Student: How does a binder grip a surface where hydrophobic side chains lie between acidic groups on one side and basic groups on the other? That is the problem at this mostly helical site on a DUF86 domain-containing protein from Actinomycetota.

The target is: MRRDVLLLSEMIEAADQAQKLTDGITVSALEADRQRRDALLWNFTVLGEAASQLSEEITKSYPDIAWKQPVRLRNRIVHGYWSVDLEILHTAAREQLPQFSVDLRRVLAAVREGT

The starting minibinder, of 85 residues, is: SEARRQARLARFIRLASAVLSLRLERNGGDPEADPEGDYESIRDFYLIYAGGEDPPDNDVLTPEQQAELDAIAAMLFERLRRKAQ

This is the structural model for those sequences.
């Protein structure tokens, strides 16, 4: 449970960073900016790795949260082939991560209450 | 539940449509510029967002998942071509 607190906190930070890195950024701009692109990929990797380490107690308690989606995205990135289009990363950051971050904060608050 | 599954599928279709629209923009507005890449992008997105409780272990889809993907892809490609006109 304390490990889960650290993992959730790391996921929130990575999700927030990925959102910031894509805020107001077109896919074309992302393609042209290698440093931003590499930072985005790193944050998705951190997010997915941390999600993969969450205890079943957490993931089974919140089955409405799609815990495996960031894990699957990270796995495709890490297998090293850049088969994941920038459009997918951009869409995930802009359309999925805002709500996911809200959900993560809700879970973290509940875990910290010791319930 | 069937309602939760339908909501997840509708969300996937909306997001996959957004992905294809971004790819269309990068391809100079030509929906035929990279049809294989478009399909693979939808398939990758499906693999990431597919199935609530029983996700595929790797890139292997069940026959039911494959049929679902192909039906959605056909619909999305038709929409993409109309949007490009």
């Amino acid at each position: 449970m304390r490990r889960d607190v650290l993992l959730l906190s790391e996921m929130i930070e990575a999700a927030d960073q990925a959102q910031k890195l894509t805020d107001g950024i077109t896919v074309s701009a992302l393609e042209a900016d290698r440093q931003r692109r590499d930072a985005l990929l790193w944050n998705f990797t951190v997010l997915g790795e941390a999600a993969s380490q969450l205890s079943e107690e957490i993931t089974k308690s919140y089955p409405d949260i799609a815990w495996k989606q960031p894990v699957r995205l990270r796995n495709r990135i890490v297998h090293g082939y850049w088969s994941v289009d920038l459009e997918i990363l951009h869409t995930a950051a802009r359309e999925q991560l805002p709500q996911f971050s809200v959900d993560l904060r809700r879970v973290l608050a509940a875990v910290r209450e010791g319930t | 539940s069937e309602a939760r599954r339908q909501a997840r599928l509708a969300r996937f279709i909306r997001l996959a449509s957004a992905v294809l629209s971004l790819r269309l923009e990068r391809n100079g507005g030509d929906p035929e510029a990279d049809p294989e890449g478009d399909y693979e992008s939808i398939r990758d997105f499906y693999l990431i967002y597919a199935g609530g409780e029983d996700p595929p272990d790797n890139d292997v889809l069940t026959p039911e998942q494959q049929a679902e993907l192909d039906a959605i892809a056909a619909m999305l490609f038709e929409r993409l071509r109309r949007k490009a006109q």

Tutor: Every structure and binding outcome here is computed, not measured. The binder's first helix lies along the target from D85 to Q96, while its second helix and the following loop reach target K68, R72 and R76. Each variant carries replacements in the binder and is compared with the parent, the best design so far.

Student: Does the I48->L variant bind the target less well than the parent?

Tutor: Yes, far less well in the prediction. On the second helix, I48 rests against target R72, L73 and R76, with a backbone hydrogen bond to R72. With leucine, the binder has no reliable placement. Both side chains are hydrophobic and equal in size, so shape probably matters here.

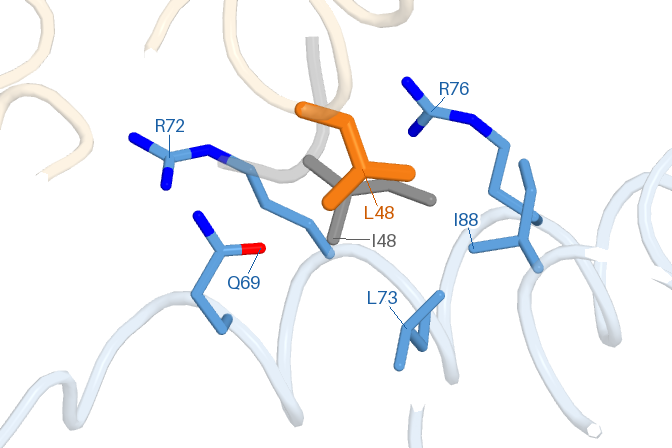
I48->L is shown with the old side chain gray, the new one orange, and target Q69, R72, L73, R76 and I88 blue. These views use one predicted model apiece and draw its polar contacts as dashes; the text counts only contacts that most of the models share.

Student: Do L15->V and R26->F render the binder less effective?

Tutor: Yes, predicted binding is much weaker. On the parent's first helix, L15 touches target T91, E95 and Q96, and R26 forms salt bridges with target E31 and E87. Shorter reach or lost charge could each hurt, but the variant's contacts are too uncertain to tell.

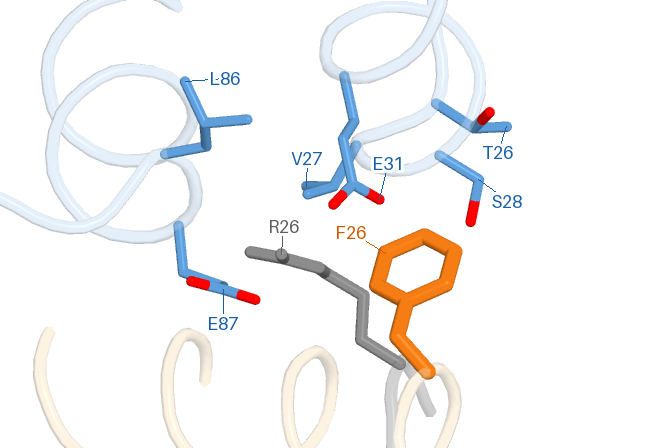
R26->F is overlaid on the parent's pose, near target V27, E31 and E87.

Student: Briefly, what does E53->R do to binding?

Tutor: It impairs predicted binding. Loop residue E53 only grazes target K68, so its contacts hardly explain why the whole pose becomes doubtful. A positive charge may be unwelcome near the site's basic side.

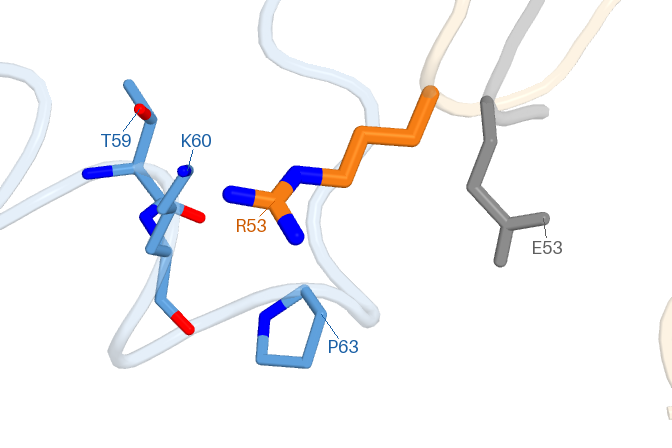
E53->R is shown with target T59, K60 and P63.

Student: Good or bad for binding: R26->Q, I48->R and D59->K?

Tutor: Bad, by prediction, and no dependable complex emerges. Glutamine cannot keep the salt bridges of binder R26. The other replacements put positive charges where I48 meets target R72 and R76 and where loop residue D59 pairs with R76. Repulsion is plausible, though no replacement is isolated.

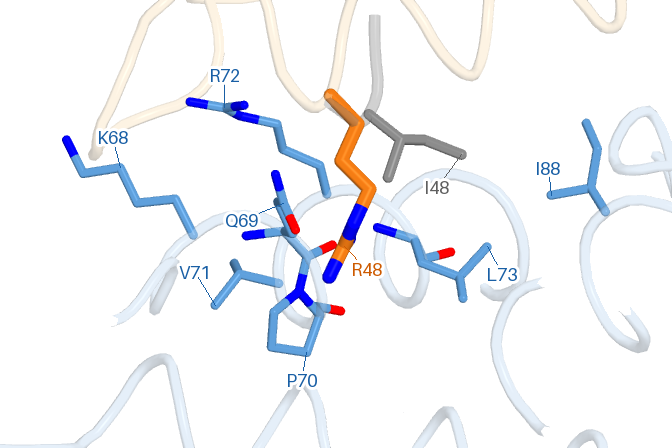
I48->R is overlaid on the parent's pose, beside target Q69, R72, L73 and I88.

Student: Could R11->S, L15->H and D59->W boost binding?

Tutor: No, they are expected to reduce it. The parent's R11, on the first helix, hydrogen-bonds to target Q96, which binder L15 also touches. Serine is shorter, histidine is more polar, and tryptophan cannot make the salt bridge to target R76. Any of these might contribute, and the new arrangement is unresolved.

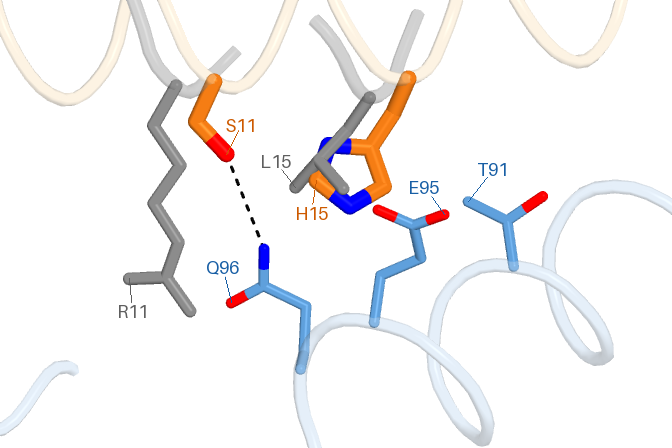
L15->H and R11->S are shown with target T91, E95 and Q96.

Student: Does the variant with R11->A, P55->I and D59->Y bind less well?

Tutor: Yes, less well as modelled, with no trustworthy pose. It gives up the side chains that bond to target Q96 and R76, along with a loop proline lying against target K68 and R72. Lost polar contacts or a looser loop could be responsible.

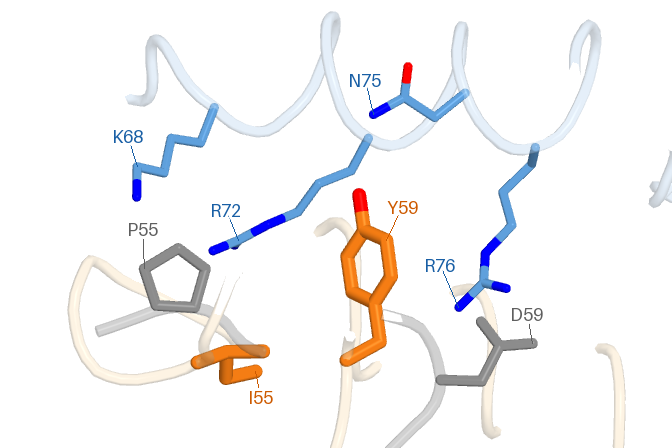
D59->Y and P55->I are shown with target K68, R72, N75 and R76.

Student: Does A18->R make the binder less effective?

Tutor: No, it is predicted to be far more effective. On the first helix, A18 scarcely reaches target T91. Arginine lies against target T91 and E95, hydrogen-bonds to H90 and T91, and forms a salt bridge with E95, apparently filling space that alanine leaves empty. Elsewhere, binder R4 gains a salt bridge to target D64, while binder R26 loses its packing against target E87. This variant becomes the parent.

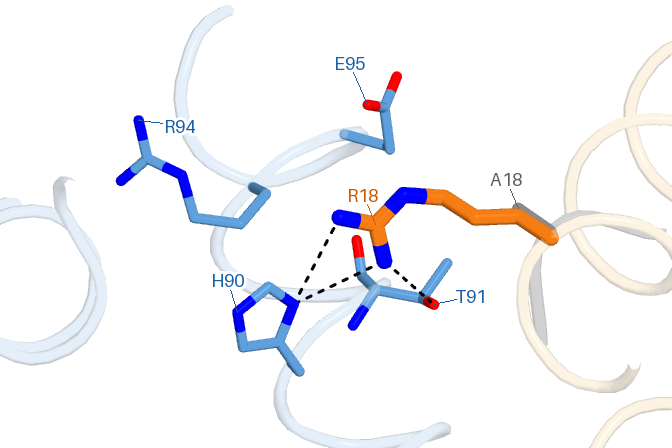
A18->R is shown with target H90, T91, R94 and E95.

Student: In short, how do R4->E, L22->Y and R26->K affect binding?

Tutor: They sharply impair predicted binding and leave the binder's position uncertain. All sit on the first helix. Glutamate reverses the charge facing target D64, tyrosine adds bulk where L22 meets target V27 and E87, and lysine offers target E31 and E87 a shorter cation. Their effects cannot be separated.

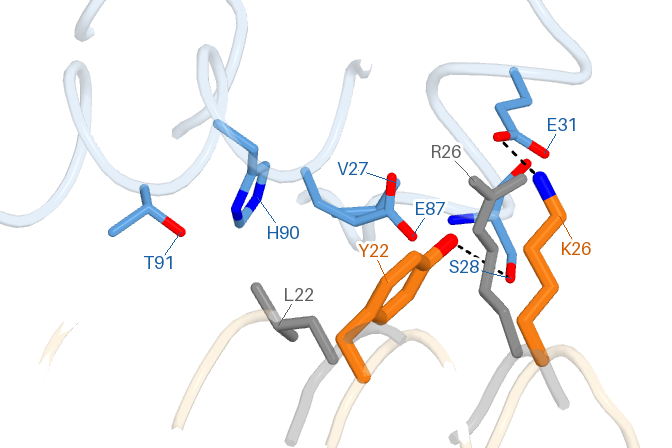
L22->Y and R26->K are shown with target V27, E31, E87, H90 and T91.

Student: Are R11->Q, R18->I and F45->L good or bad for binding?

Tutor: Good, in the prediction, and all are carried forward. Binder R11 only brushes target E95 and Q96 in the parent, whereas Q11 hydrogen-bonds to target Q69. I18 gives up arginine's polar bonds but still covers target T91 and E95, suggesting that packing may suffice there. On the second helix, L45 keeps contact with target I88 and loses T91. The gain belongs to the set.

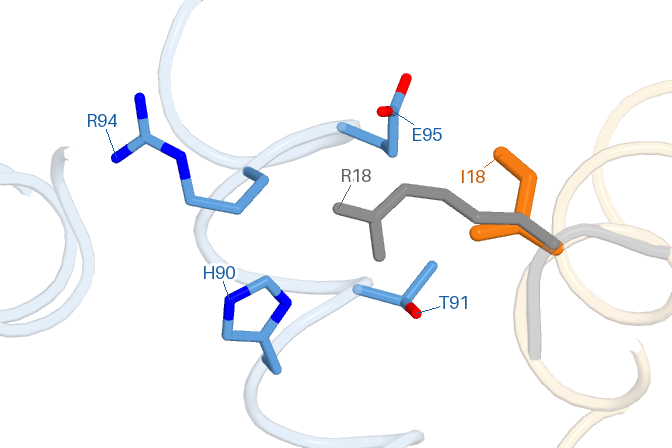
R18->I is shown with target H90, T91, R94 and E95.

Student: Could R26->Y with D59->L strengthen binding?

Tutor: No, the pair is expected to weaken it greatly. In the parent, R26 pairs with target E87 and D59 with target R76. Neutral replacements can keep neither salt bridge, which may be why no convincing complex appears.

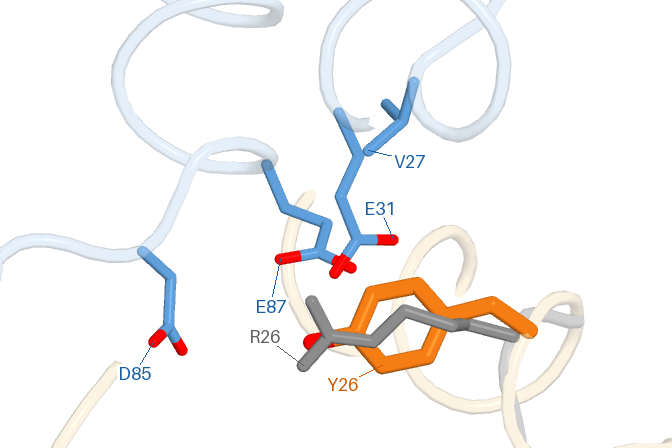
R26->Y is overlaid on the parent's pose, near target V27, E31, D85 and E87.

Student: Does the variant with I18->V, V19->E and L47->Y bind less well than the parent?

Tutor: Yes, far less well as computed, and its placement is unclear. V19, on the first helix, nestles against target E87, I88 and T91, so glutamate would bring negative charge beside an acid and a hydrophobic side chain. That is only one suspect: valine shortens binder position 18, and tyrosine enlarges binder L47, which skims target R72 and R76 from the second helix.

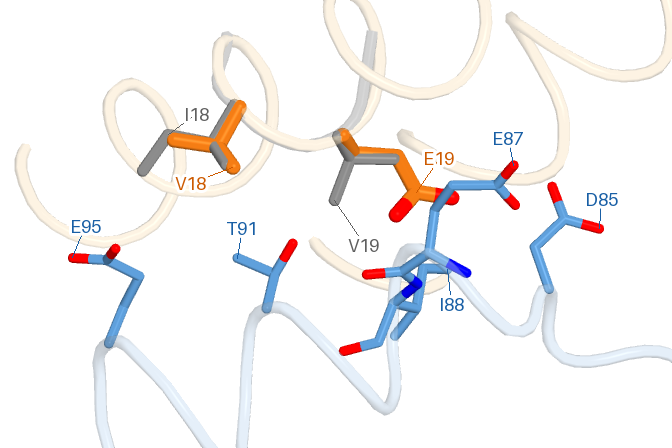
V19->E and I18->V are overlaid on the parent's pose, with target D85, E87, I88, T91 and E95.

Student: Do R26->T and E53->D render the binder less effective?

Tutor: Yes, much less effective by prediction, with no settled pose. Threonine cannot reproduce the salt bridge to target E87. Binder E53 makes only glancing contact with target K68 and R72, and aspartate keeps its charge, so losing R26 seems the likelier cause, though that is unproven.

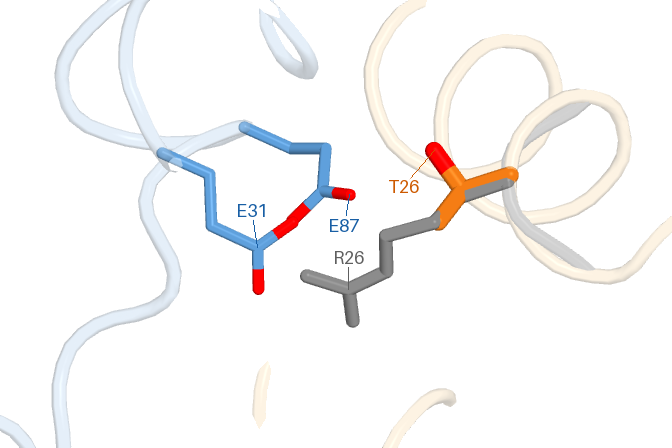
R26->T is overlaid on the parent's pose, beside target E31 and E87.

Student: Briefly, what about L22->K with P55->A?

Tutor: Together they improve predicted binding, giving a new parent. K22 keeps leucine's contacts with target V27 and E87 and adds hydrogen bonds to target H90 and T91, as suits a hydrocarbon chain with a polar tip. Binder P55 by now hardly touches target R72, whereas A55 makes a backbone hydrogen bond to it. Binder L47 and E53 also engage target R76 and K68, respectively, although some contacts go, including binder L15 with target T91. Neither replacement earns the credit alone.

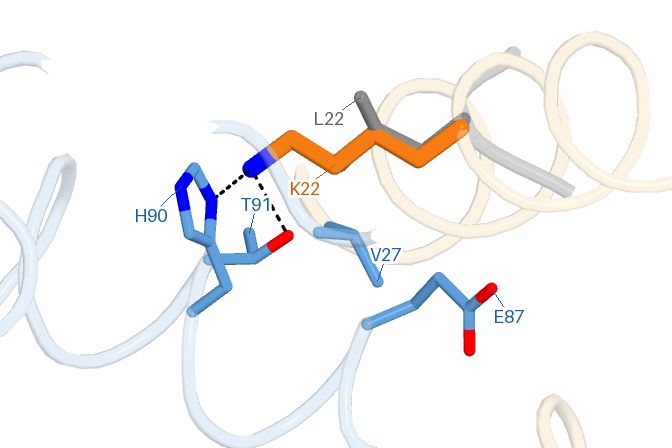
L22->K is shown with target V27, E87, H90 and T91.

Student: Good or bad for binding: V19->Q?

Tutor: Very bad, in the prediction. Glutamine still touches target E87 and I88 and adds hydrogen bonds to target D85 and T91. However, binder I18 loses its packing against T91, and binder K22 loses its packing against target V27 and E87. A longer, polar side chain seems to disturb its neighbours at a cost the new bonds do not repay.

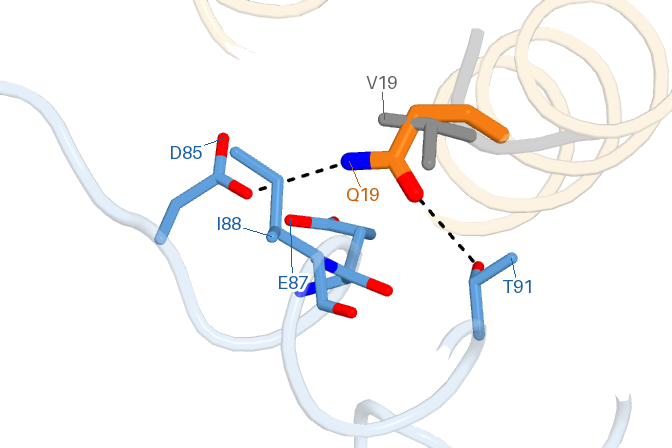
V19->Q is shown with target D85, E87, I88 and T91.

Student: Could G51->Q boost binding?

Tutor: No, predicted binding stays about level, and the parent is kept. Either residue at this loop position hydrogen-bonds to target R72 through the backbone, so the side chain probably matters little.

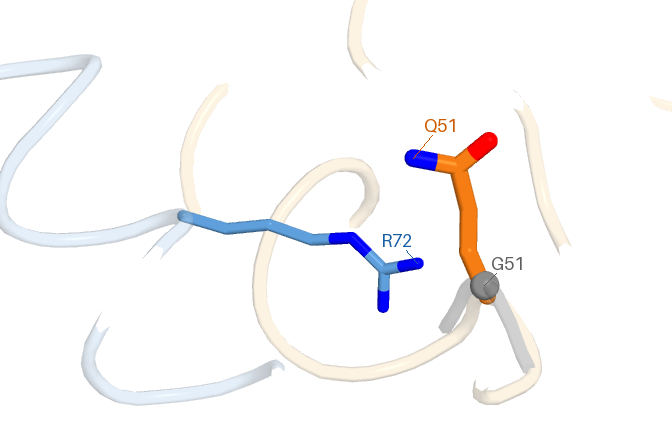
G51->Q is shown with target R72.

Student: Does the R23->Y variant bind less well than the parent?

Tutor: Yes, less well as modelled. On the first helix, R23 forms a salt bridge with target D85 and leans on target E87. Tyrosine touches both and hydrogen-bonds to D85, but lacks the charge that appears to suit this acidic patch. Other contacts shift too: binder Y49 gains hydrogen bonds, while binder L15, V19 and K22 lose some packing.

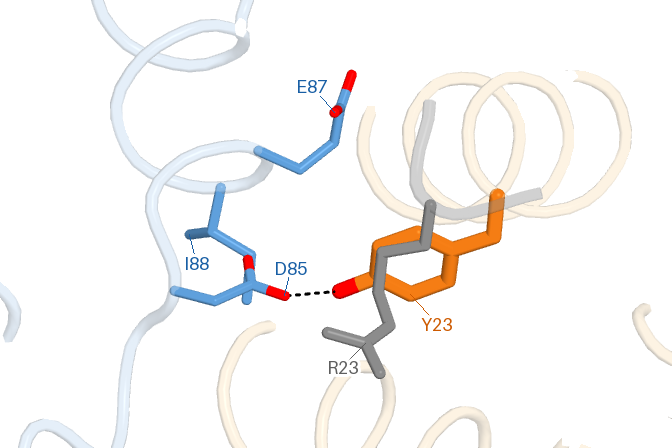
R23->Y is shown with target D85, E87 and I88.

Student: Which design ranks highest overall?

Tutor: The one carrying R11->Q, A18->I, L22->K, F45->L and P55->A. It is predicted to bind far better than the start, and its interface is modelled with confidence.

Its sequence is: SEARRQARLAQFIRLASIVLSKRLERNGGDPEADPEGDYESIRDLYLIYAGGEDAPDNDVLTPEQQAELDAIAAMLFERLRRKAQ

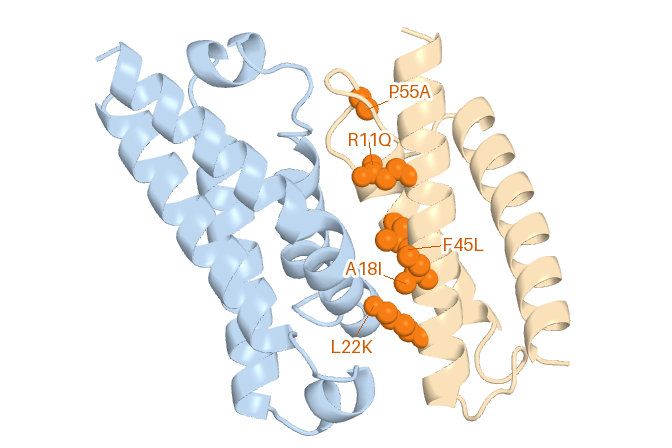
The final complex is shown with the target pale blue, the binder pale orange, and side chains that differ from the start as orange spheres.

Student: So what does this target want from a binder?

Tutor: The predictions favor a closely fitted hydrophobic centre: binder V19 and L45 against target I88, I48 against target R72, L73 and R76, and L15 against target E95 and Q96. Binder position 18 does well with enough bulk to reach target T91 and E95.

Around that centre, they favor complementary charges, with binder R23 and R26 facing target D85 and E87, and binder D44, D57 and D59 facing the patch of target K68, R72 and R76. Hydrogen bonds from binder Q11, K22 and the loop backbone complete the interface, though the evidence for many of these positions rests on grouped replacements or contacts alone.

They disfavor leucine at binder position 48, longer polar side chains at 19, tyrosine at 23 and arginine at 53, as well as every tested combination that removes binder R26 or D59.